A tryptophan on one of the target's helices sits amid a varied surface, with a phenylalanine and a valine to one side and a stretch rich in glutamates to the other. The target is a DUF5071 domain-containing protein from the Telluria group, possibly just one domain of it, and the binder is a 118-residue nanobody, numbered sequentially along its chain. Nothing here is measured: both the structures and the binding changes are computed.

The target sequence is: MPNSTKLTDKSDTRAAEAIVAAGGAAAPELLEWVQDINWPVAKILAPFLASAGSNVVPEIRQIFASNDDTWKWSVVVGVVAKSSELIALLRPELERIVHAPTVGERSEGLEQFVAKLLESA

The starting nanobody is: QVQLVESGGGLVRPGGSLRLSCAASGSVSSILIMGWYRQAPGKQRELVARITSRGYTRYADSVKGRFTISRDNAKNAVYLQMNSLKPEDTAVYYCNAYRFSGDIAEYWGQGTQVTVSS

Modelled complex:
């Protein structure tokens, strides 16, 4: 079955590895599979997404505007924090999290983590 | 370089209480977030509660009002008070920590079994 290039299960690490091995620019749609950094596939896909540069920025902005604080944490920790380019491109959104966090962002630990991230940048 | 050791698990009847403890050792000065996850047989590991070093907390919807996470920064320990326990809370409970020291690192304990059964 040609399942090696399509994900249907958050534990299907073989499919995730095949997507990364195929190379090229990471498709922004893969962010759907990084909703929780503790998913096995998320740990594989997050570094690949971190290398995507500006290609993933519009989708990350949408995630930051949402109420899904777990997804925000996952994307910041696994993707944005791993790329100086993404930190720079998303700096206005990161600054907002530090200076005007929502209750959920504070409770998830985003405010505190992003403050440290920006201090070290 | 952080070790997390859980304790306090056990067998309890529905409606009962347990208190879980997790002590962190090693390079503990940069731990930002501590928390508890749980995994029941055949299920994915799921968040139960997390707490920042400033004391902000987040809980899974299924445990709100019944569980309380707390943290002792001087002892680098995190606690989970579990009240009104239900059979659905049966799982292995894992301590988790995020440390930031130039890069982020994640640590897990070995887990402690909680069984809620009559």
């Amino acid at each position: 079955m040609p399942n090696s290039t399509k994900l249907t299960d958050k534990s299907d690490t073989r499919a995730a590895e095949a997507i990364v091995a195929a190379g090229g620019a990471a498709a922004p749609e893969l962010l759907e599979w990084v909703q929780d950094i503790n998913w096995p596939v998320a740990k594989i896909l997050a570094p690949f997404l971190a290398s995507a540069g500006s290609n993933v920025v519009p989708e990350i902005r949408q995630i930051f505007a949402s109420n899904d604080d777990t997804w925000k944490w996952s994307v910041v920790v696994g993707v944005v924090a791993k790329s100086s380019e993404l930190i720079a491109l998303l700096r206005p959104e990161l600054e907002r999290i530090v200076h005007a966090p929502t209750v959920g962002e504070r409770s998830e630990g985003l405010e505190q983590f992003v403050a440290k991230l920006l201090e070290s940048a | 370089q952080v070790q997390l050791v859980e304790s306090g698990g056990g067998l309890v009847r529905p409606g009962g209480s347990l208190r879980l403890s997790c002590a962190a050792s090693g390079s503990v000065s940069s731990i930002l977030i501590m928390g508890w996850y749980r995994q029941a047989p055949g299920k994915q590991r799921e968040l139960v509660a997390r707490i920042t070093s400033r004391g902000y907390t987040r809980y899974a919807d299924s445990v709100k009002g019944r569980f309380t996470i707390s943290r002792d920064n001087a002892k680098n320990a995190v606690y989970l008070q579990m009240n009104s326990l239900k059979p659905e809370d049966t799982a292995v409970y894992y301590c988790n920590a995020y440390r930031f020291s130039g890069d982020i690192a994640e640590y897990w304990g070995q887990g402690t079994q909680v069984t809620v059964s009559s």

That tryptophan is Trp73, and the binder initially meets it with Ile33, Arg50, Tyr98 and Ile104. CDR2 runs along the target from Arg106 to Gln112, CDR1 and CDR3 converge on the target's Phe113, and a few framework residues reach the loops around its Lys10 and Asn38. Each step edits the best design so far, which I call the template, and is compared with it.

Were the binder to take on Thr52Leu/Arg54Tyr, the predicted result would be a large loss of binding. In CDR2, Thr52 only grazes the target's Arg106, Ser107, Gly109 and Gln112, while Arg54 forms a salt bridge with Glu111 and rests on Gln112. The variant has no reliable placement, so crowding by leucine and loss of the charge pair are both only possibilities.

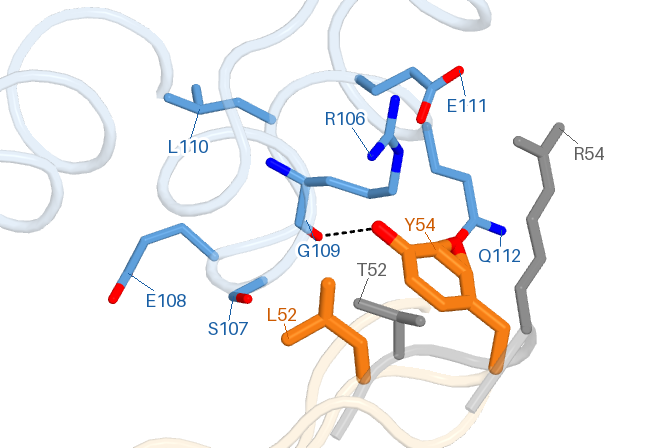
Thr52Leu/Arg54Tyr beside target residues Arg106 to Gln112, with old side chains gray, new ones orange and the target's residues blue. Here and below, any dashes link polar atoms that lie close in one sampled model; some don't hold up in repeat predictions, and the text doesn't count them.

The prediction for Arg54Gln/Tyr56Trp places it above the template. Gln54 gives up the bridge to the target's Glu111 and merely brushes Gln112, which the binder's Leu32 now packs against. Trp56 lies on the target's Arg106 as tyrosine did, and its broader ring may offer the arginine a better stacking surface. Neither edit is isolated, but the bridge is evidently dispensable in this pairing. Both are carried forward.

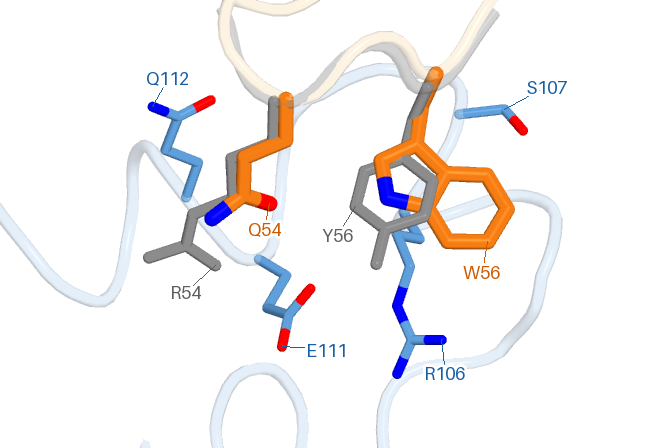
Arg54Gln/Tyr56Trp with the target's Arg106, Ser107, Glu111 and Gln112.

The computed verdict on Thr52Tyr/Tyr98Leu is sharply reduced binding. A large ring replaces the threonine close to the target's Gly109, while CDR3 loses an aromatic partner for Trp73. No convincing pose emerges. With two larger residues at position 52 now in losing pairs, I suspect there is little room there.

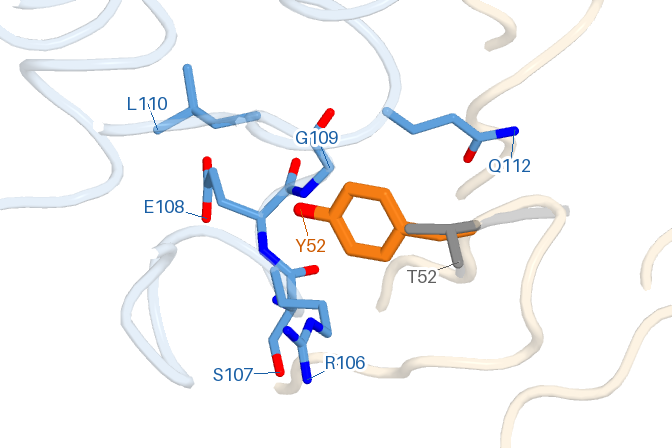
Thr52Tyr laid onto the earlier design's pose, near the target's Arg106, Ser107, Gly109 and Gln112.

With Arg50Phe/Ser53Ile, the expected result is a large loss of binding. Arg50 in CDR2 packs against the target's Trp73 and Glu108, and holds the glutamate by both a salt bridge and a backbone hydrogen bond. Ser53 hydrogen-bonds to the target's Gln112. Neither hydrophobic replacement can supply those polar interactions, which may be why the variant cannot be docked with confidence.

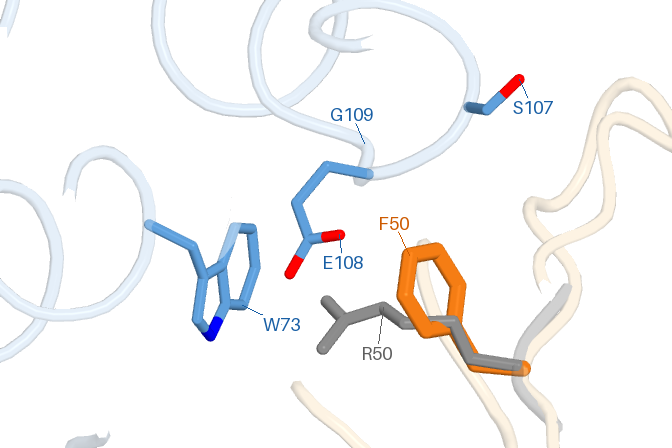
Arg50Phe laid onto the earlier design's pose, with the target's Trp73, Ser107, Glu108 and Gly109.

Modelling puts Tyr98Ala/Glu106Asp far below the template. Both CDR3 positions let go: alanine no longer reaches the target's Trp73, and aspartate, one carbon shorter than glutamate, loses the salt bridge to Lys43. The binder's Tyr37 and Trp108 also leave the target's Asn38, and its Arg50 stops packing on Glu108. A new hydrogen bond from framework Gln44 to the target's Ser11 apparently does not compensate.

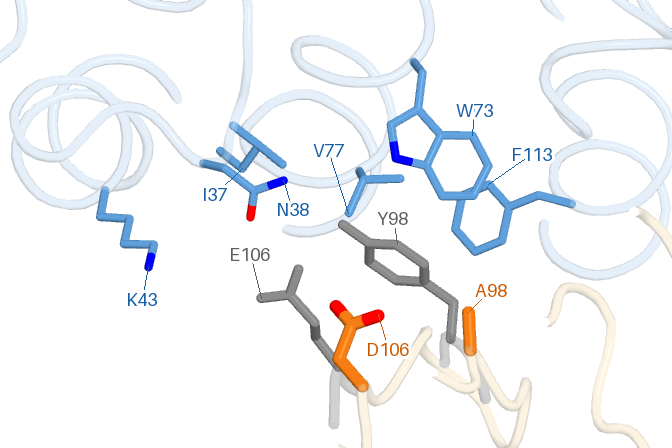
Tyr98Ala/Glu106Asp with the target's Asn38, Lys43, Trp73 and Val77.

The predicted verdict on Leu32Ile/Arg50Glu is much weaker binding. Leu32 in CDR1 lies against the target's Gln112, Phe113 and Lys116, and isoleucine changes its branching. The more drastic edit puts a negative charge where Arg50 paired with the target's Glu108. Repulsion is the natural inference, though there is no trustworthy pose to confirm it.

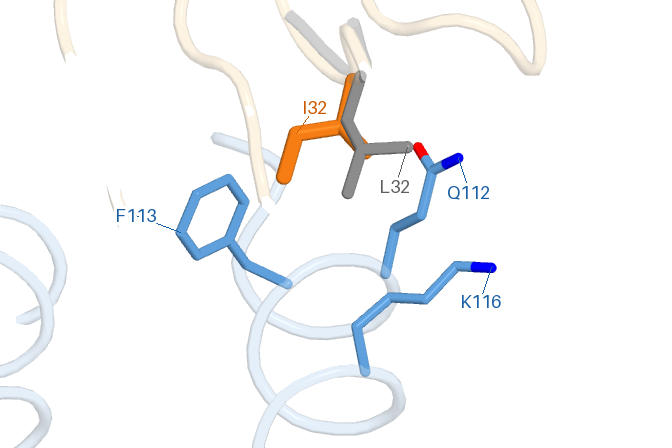
Leu32Ile laid onto the earlier design's pose, against the target's Gln112, Phe113 and Lys116.

Were the binder to adopt Trp56Tyr/Phe100His, predicted binding would fall steeply. The restored Tyr56 still rests on the target's Arg106. In CDR3, His100 keeps phenylalanine's contacts with the target's Phe113, Lys116 and Leu117 but misses Ser120, and a smaller, more polar ring may suit this largely nonpolar patch less well. Elsewhere, the binder's Tyr37 and Tyr98 gain packing while its Arg50 and Ile104 lose some. These modest shifts do not fully explain so large a drop.

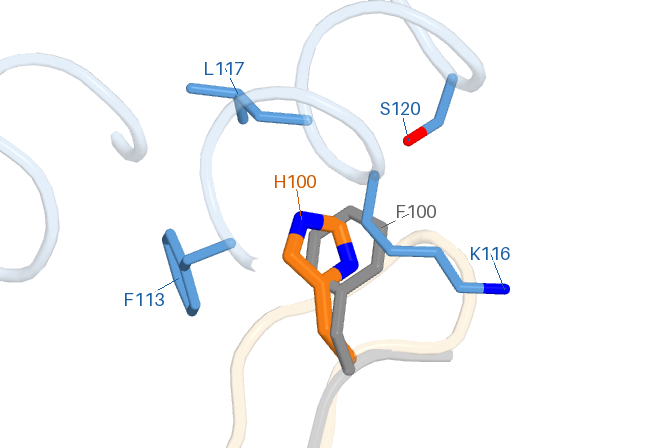
Phe100His with the target's Phe113, Lys116, Leu117 and Ser120.

Computation ranks Arg99Ser/Phe100Tyr above the template. Position 99 in CDR3 has no lasting contact with the target before or after. Tyr100 retains the packing on the target's Phe113, Lys116, Leu117 and Ser120, and adds a hydrogen bond to that serine. A ring with a polar tip seems well matched to a greasy patch ending in a hydroxyl, although Ser99 could help indirectly. Both edits join the template.

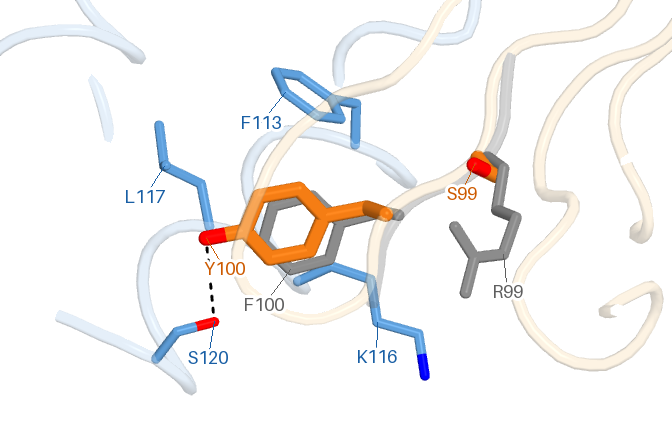
Arg99Ser/Phe100Tyr with the target's Phe113, Lys116, Leu117 and Ser120.

The modelled verdict on Val28Thr/Ile104Trp is greatly reduced binding. Position 28 in CDR1 makes no steady contact with the target either way. In CDR3, Trp104 keeps isoleucine's packing on the target's Val77 and Phe113, reaches Lys82 and hydrogen-bonds to the Val77 backbone. The interface looks richer, so the contacts do not explain the loss.

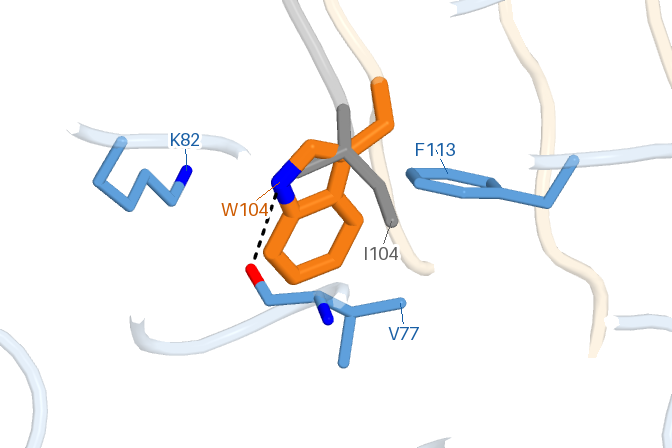
Ile104Trp with the target's Val77, Lys82 and Phe113.

Introducing Ile33His/Arg50Ile is expected to cost a great deal of binding. Ile33 in CDR1 fits against the target's Trp73 and Gly109, where histidine would bring a flat, polar ring. Isoleucine at position 50 cannot pair with the target's Glu108. Two neighbours of Trp73 change at once, and the complex no longer settles into a credible arrangement.

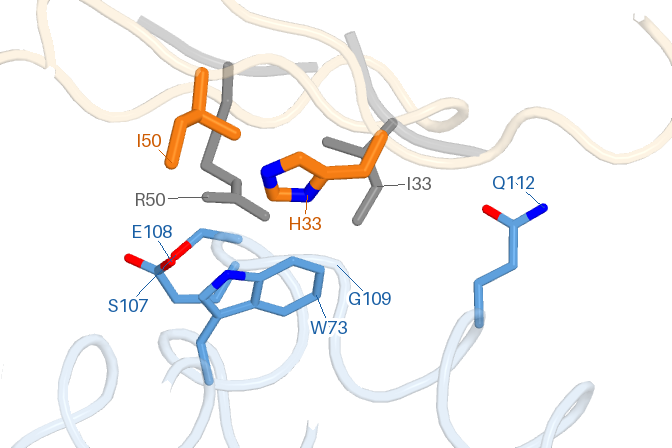
Ile33His/Arg50Ile with the target's Trp73, Glu108 and Gly109.

The prediction for Ile33Leu/Arg58Asn places it far below the template. Leu33 holds on to the target's Trp73 but loses Gly109. Arg58 in CDR2 had hydrogen-bonded to the target's Thr70, packed on Ser107 and Glu108, and formed a second salt bridge to that glutamate; the short, neutral Asn58 manages only a hydrogen bond to Glu108. The binder also loses Thr57's backbone bond to Ser107 and Arg50's packing on Glu108, suggesting that this whole stretch loosens.

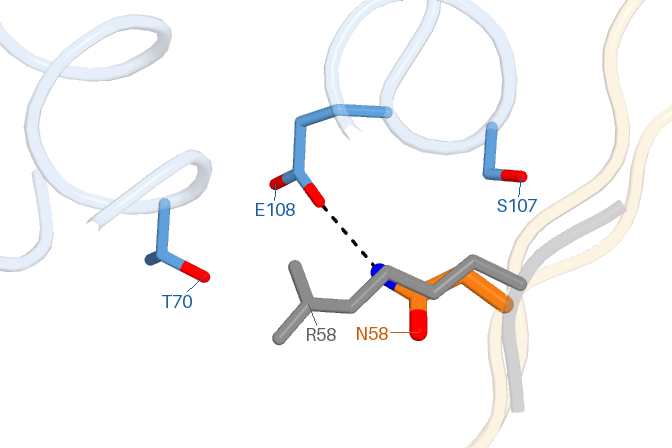
Arg58Asn with the target's Thr70, Ser107 and Glu108.

The computed verdict on Ser53Asn/Tyr100Ile is reduced binding. Asn53 preserves the hydrogen bond to the target's Gln112. Ile100 still covers Phe113, Lys116 and Leu117 but loses all contact with Ser120, a plausible cause of the decline. Around them, the binder's Thr52 and Gln54 engage Gln112 and its Ile104 reaches Ala81, while its Leu32 slips off Gln112 and its Arg50 stops packing on Glu108.

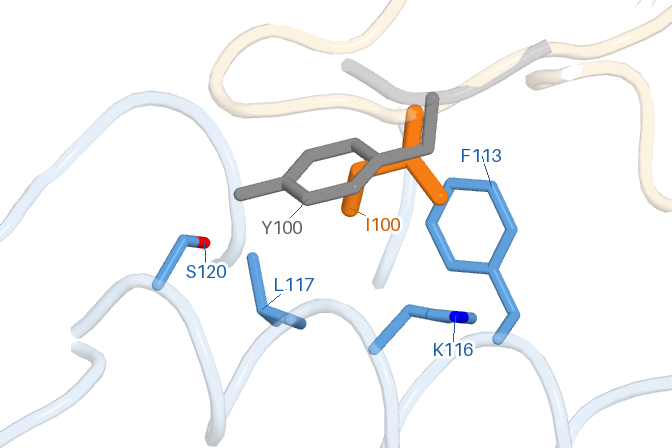
Tyr100Ile with the target's Phe113, Lys116, Leu117 and Ser120.

Were the binder given Arg50Asp/Tyr98Ser, the modelled result would be a large loss of binding. Aspartate sets a like charge near the target's Glu108, and both edits remove long side chains that lay on Trp73. The pose becomes uncertain. Hydrophobic and acidic replacements of Arg50 have all accompanied heavy losses, which points to the arginine, although each came with a second edit.

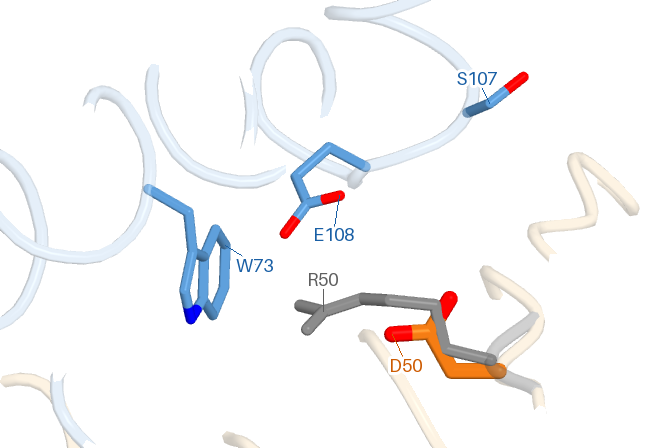
Arg50Asp laid onto the earlier design's pose, with the target's Trp73, Ser107 and Glu108.

Modelling places Arg58Asn/Tyr100Ser well beneath the template, by a large margin. Asparagine again removes a positive charge from beside the target's Glu108, and serine is too small to span the patch from Phe113 to Ser120. No dependable pose is found, perhaps because the CDR2 and CDR3 footholds weaken together.

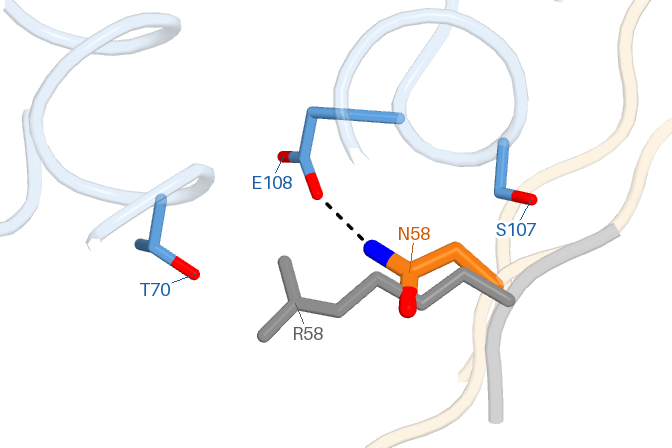
Arg58Asn with the target's Thr70, Ser107 and Glu108.

The predicted verdict on Tyr100Ile/Glu106Arg is severely reduced binding. Isoleucine lacks the hydroxyl for the target's Ser120, and the binder's new Arg106 would face the target's Lys43 with a like charge. The variant cannot be placed reliably. Since Ile100 kept a pose and cost less when paired with Asn53, the charge reversal probably adds to the damage.

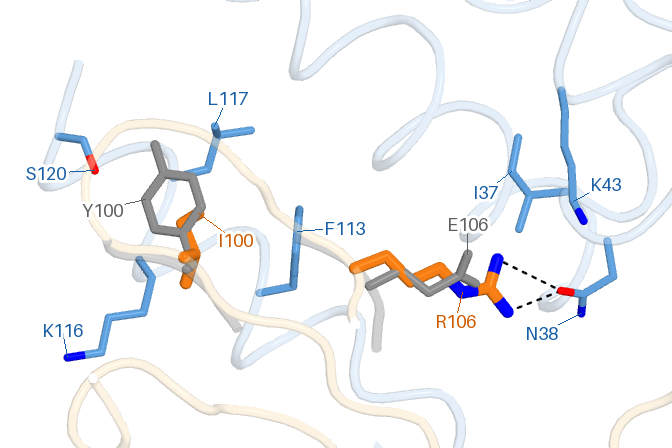
Tyr100Ile/Glu106Arg with the target's Lys43, Phe113, Lys116, Leu117 and Ser120.

With Leu32Ser/Ser53Pro, the expected result is a steep fall in binding. Serine withdraws leucine's nonpolar bulk from the target's Gln112, Phe113 and Lys116. Proline cannot reproduce Ser53's side-chain hydrogen bond to Gln112 and may distort CDR2. Without a well-defined pose, I cannot separate those effects.

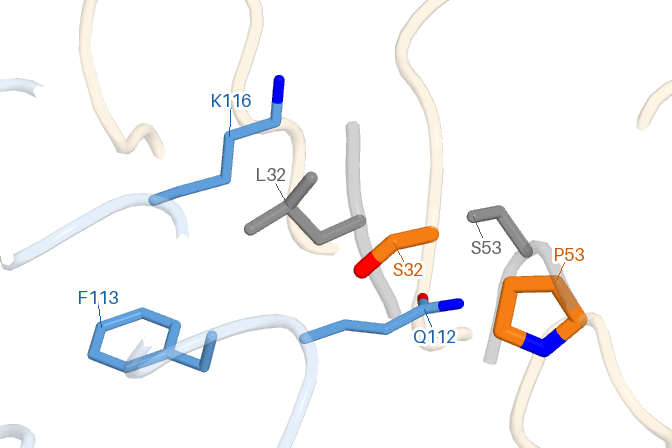
Leu32Ser/Ser53Pro with the target's Gln112, Phe113 and Lys116.

Computation puts Tyr98Asn/Ile104Trp above the template, and both edits are kept. Asn98 still packs on the target's Trp73, so that contact does not require a ring. Trp104 covers Val77 and Phe113 and now reaches the target's Ile37, whereas alongside Thr28 and Tyr98 it reached Lys82. Perhaps the smaller residue at 98 leaves room for the indole to settle into this hydrophobic cluster. That is an inference, but the tryptophan's value does seem to depend on its context.

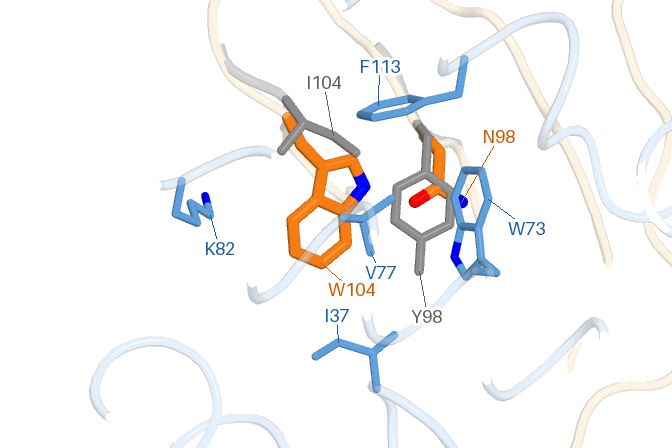
Tyr98Asn/Ile104Trp with the target's Ile37, Trp73, Val77, Lys82 and Phe113.

That design is the best overall. It carries Arg54Gln/Tyr56Trp/Tyr98Asn/Arg99Ser/Phe100Tyr/Ile104Trp, has a confidently modelled interface, and is predicted to bind far better than the starting nanobody.

Its sequence is: QVQLVESGGGLVRPGGSLRLSCAASGSVSSILIMGWYRQAPGKQRELVARITSQGWTRYADSVKGRFTISRDNAKNAVYLQMNSLKPEDTAVYYCNANSYSGDWAEYWGQGTQVTVSS

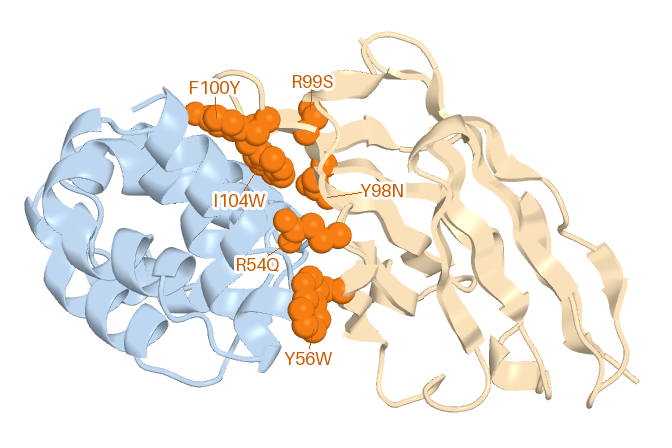
The whole final complex, with the target pale blue, the binder pale orange and side chains that differ from the start as orange spheres.

With the caution that every edit came in a pair, the predictions favor a binder that grips the target's Glu108 with arginines at positions 50 and 58, the first also lying against Trp73. Around them, they favor a small residue at 52, serine at 53 to bond with Gln112, and tryptophan at 56 on the target's Arg106, paired with glutamine at 54. On the hydrophobic side, they favor Leu32 against Phe113, Ile33 against Trp73 and Gly109, and Tyr100 spanning Phe113, Lys116 and Leu117 to bond with Ser120. Tryptophan at 104 suits the target's Ile37, Val77 and Phe113 when accompanied by asparagine at 98, and glutamate at 106 has the charge and reach for Lys43. They disfavor acidic or hydrophobic residues at 50, a short neutral one at 58, bulk at 52, proline at 53, histidine or non-aromatic residues at 100, and a shortened or reversed charge at 106.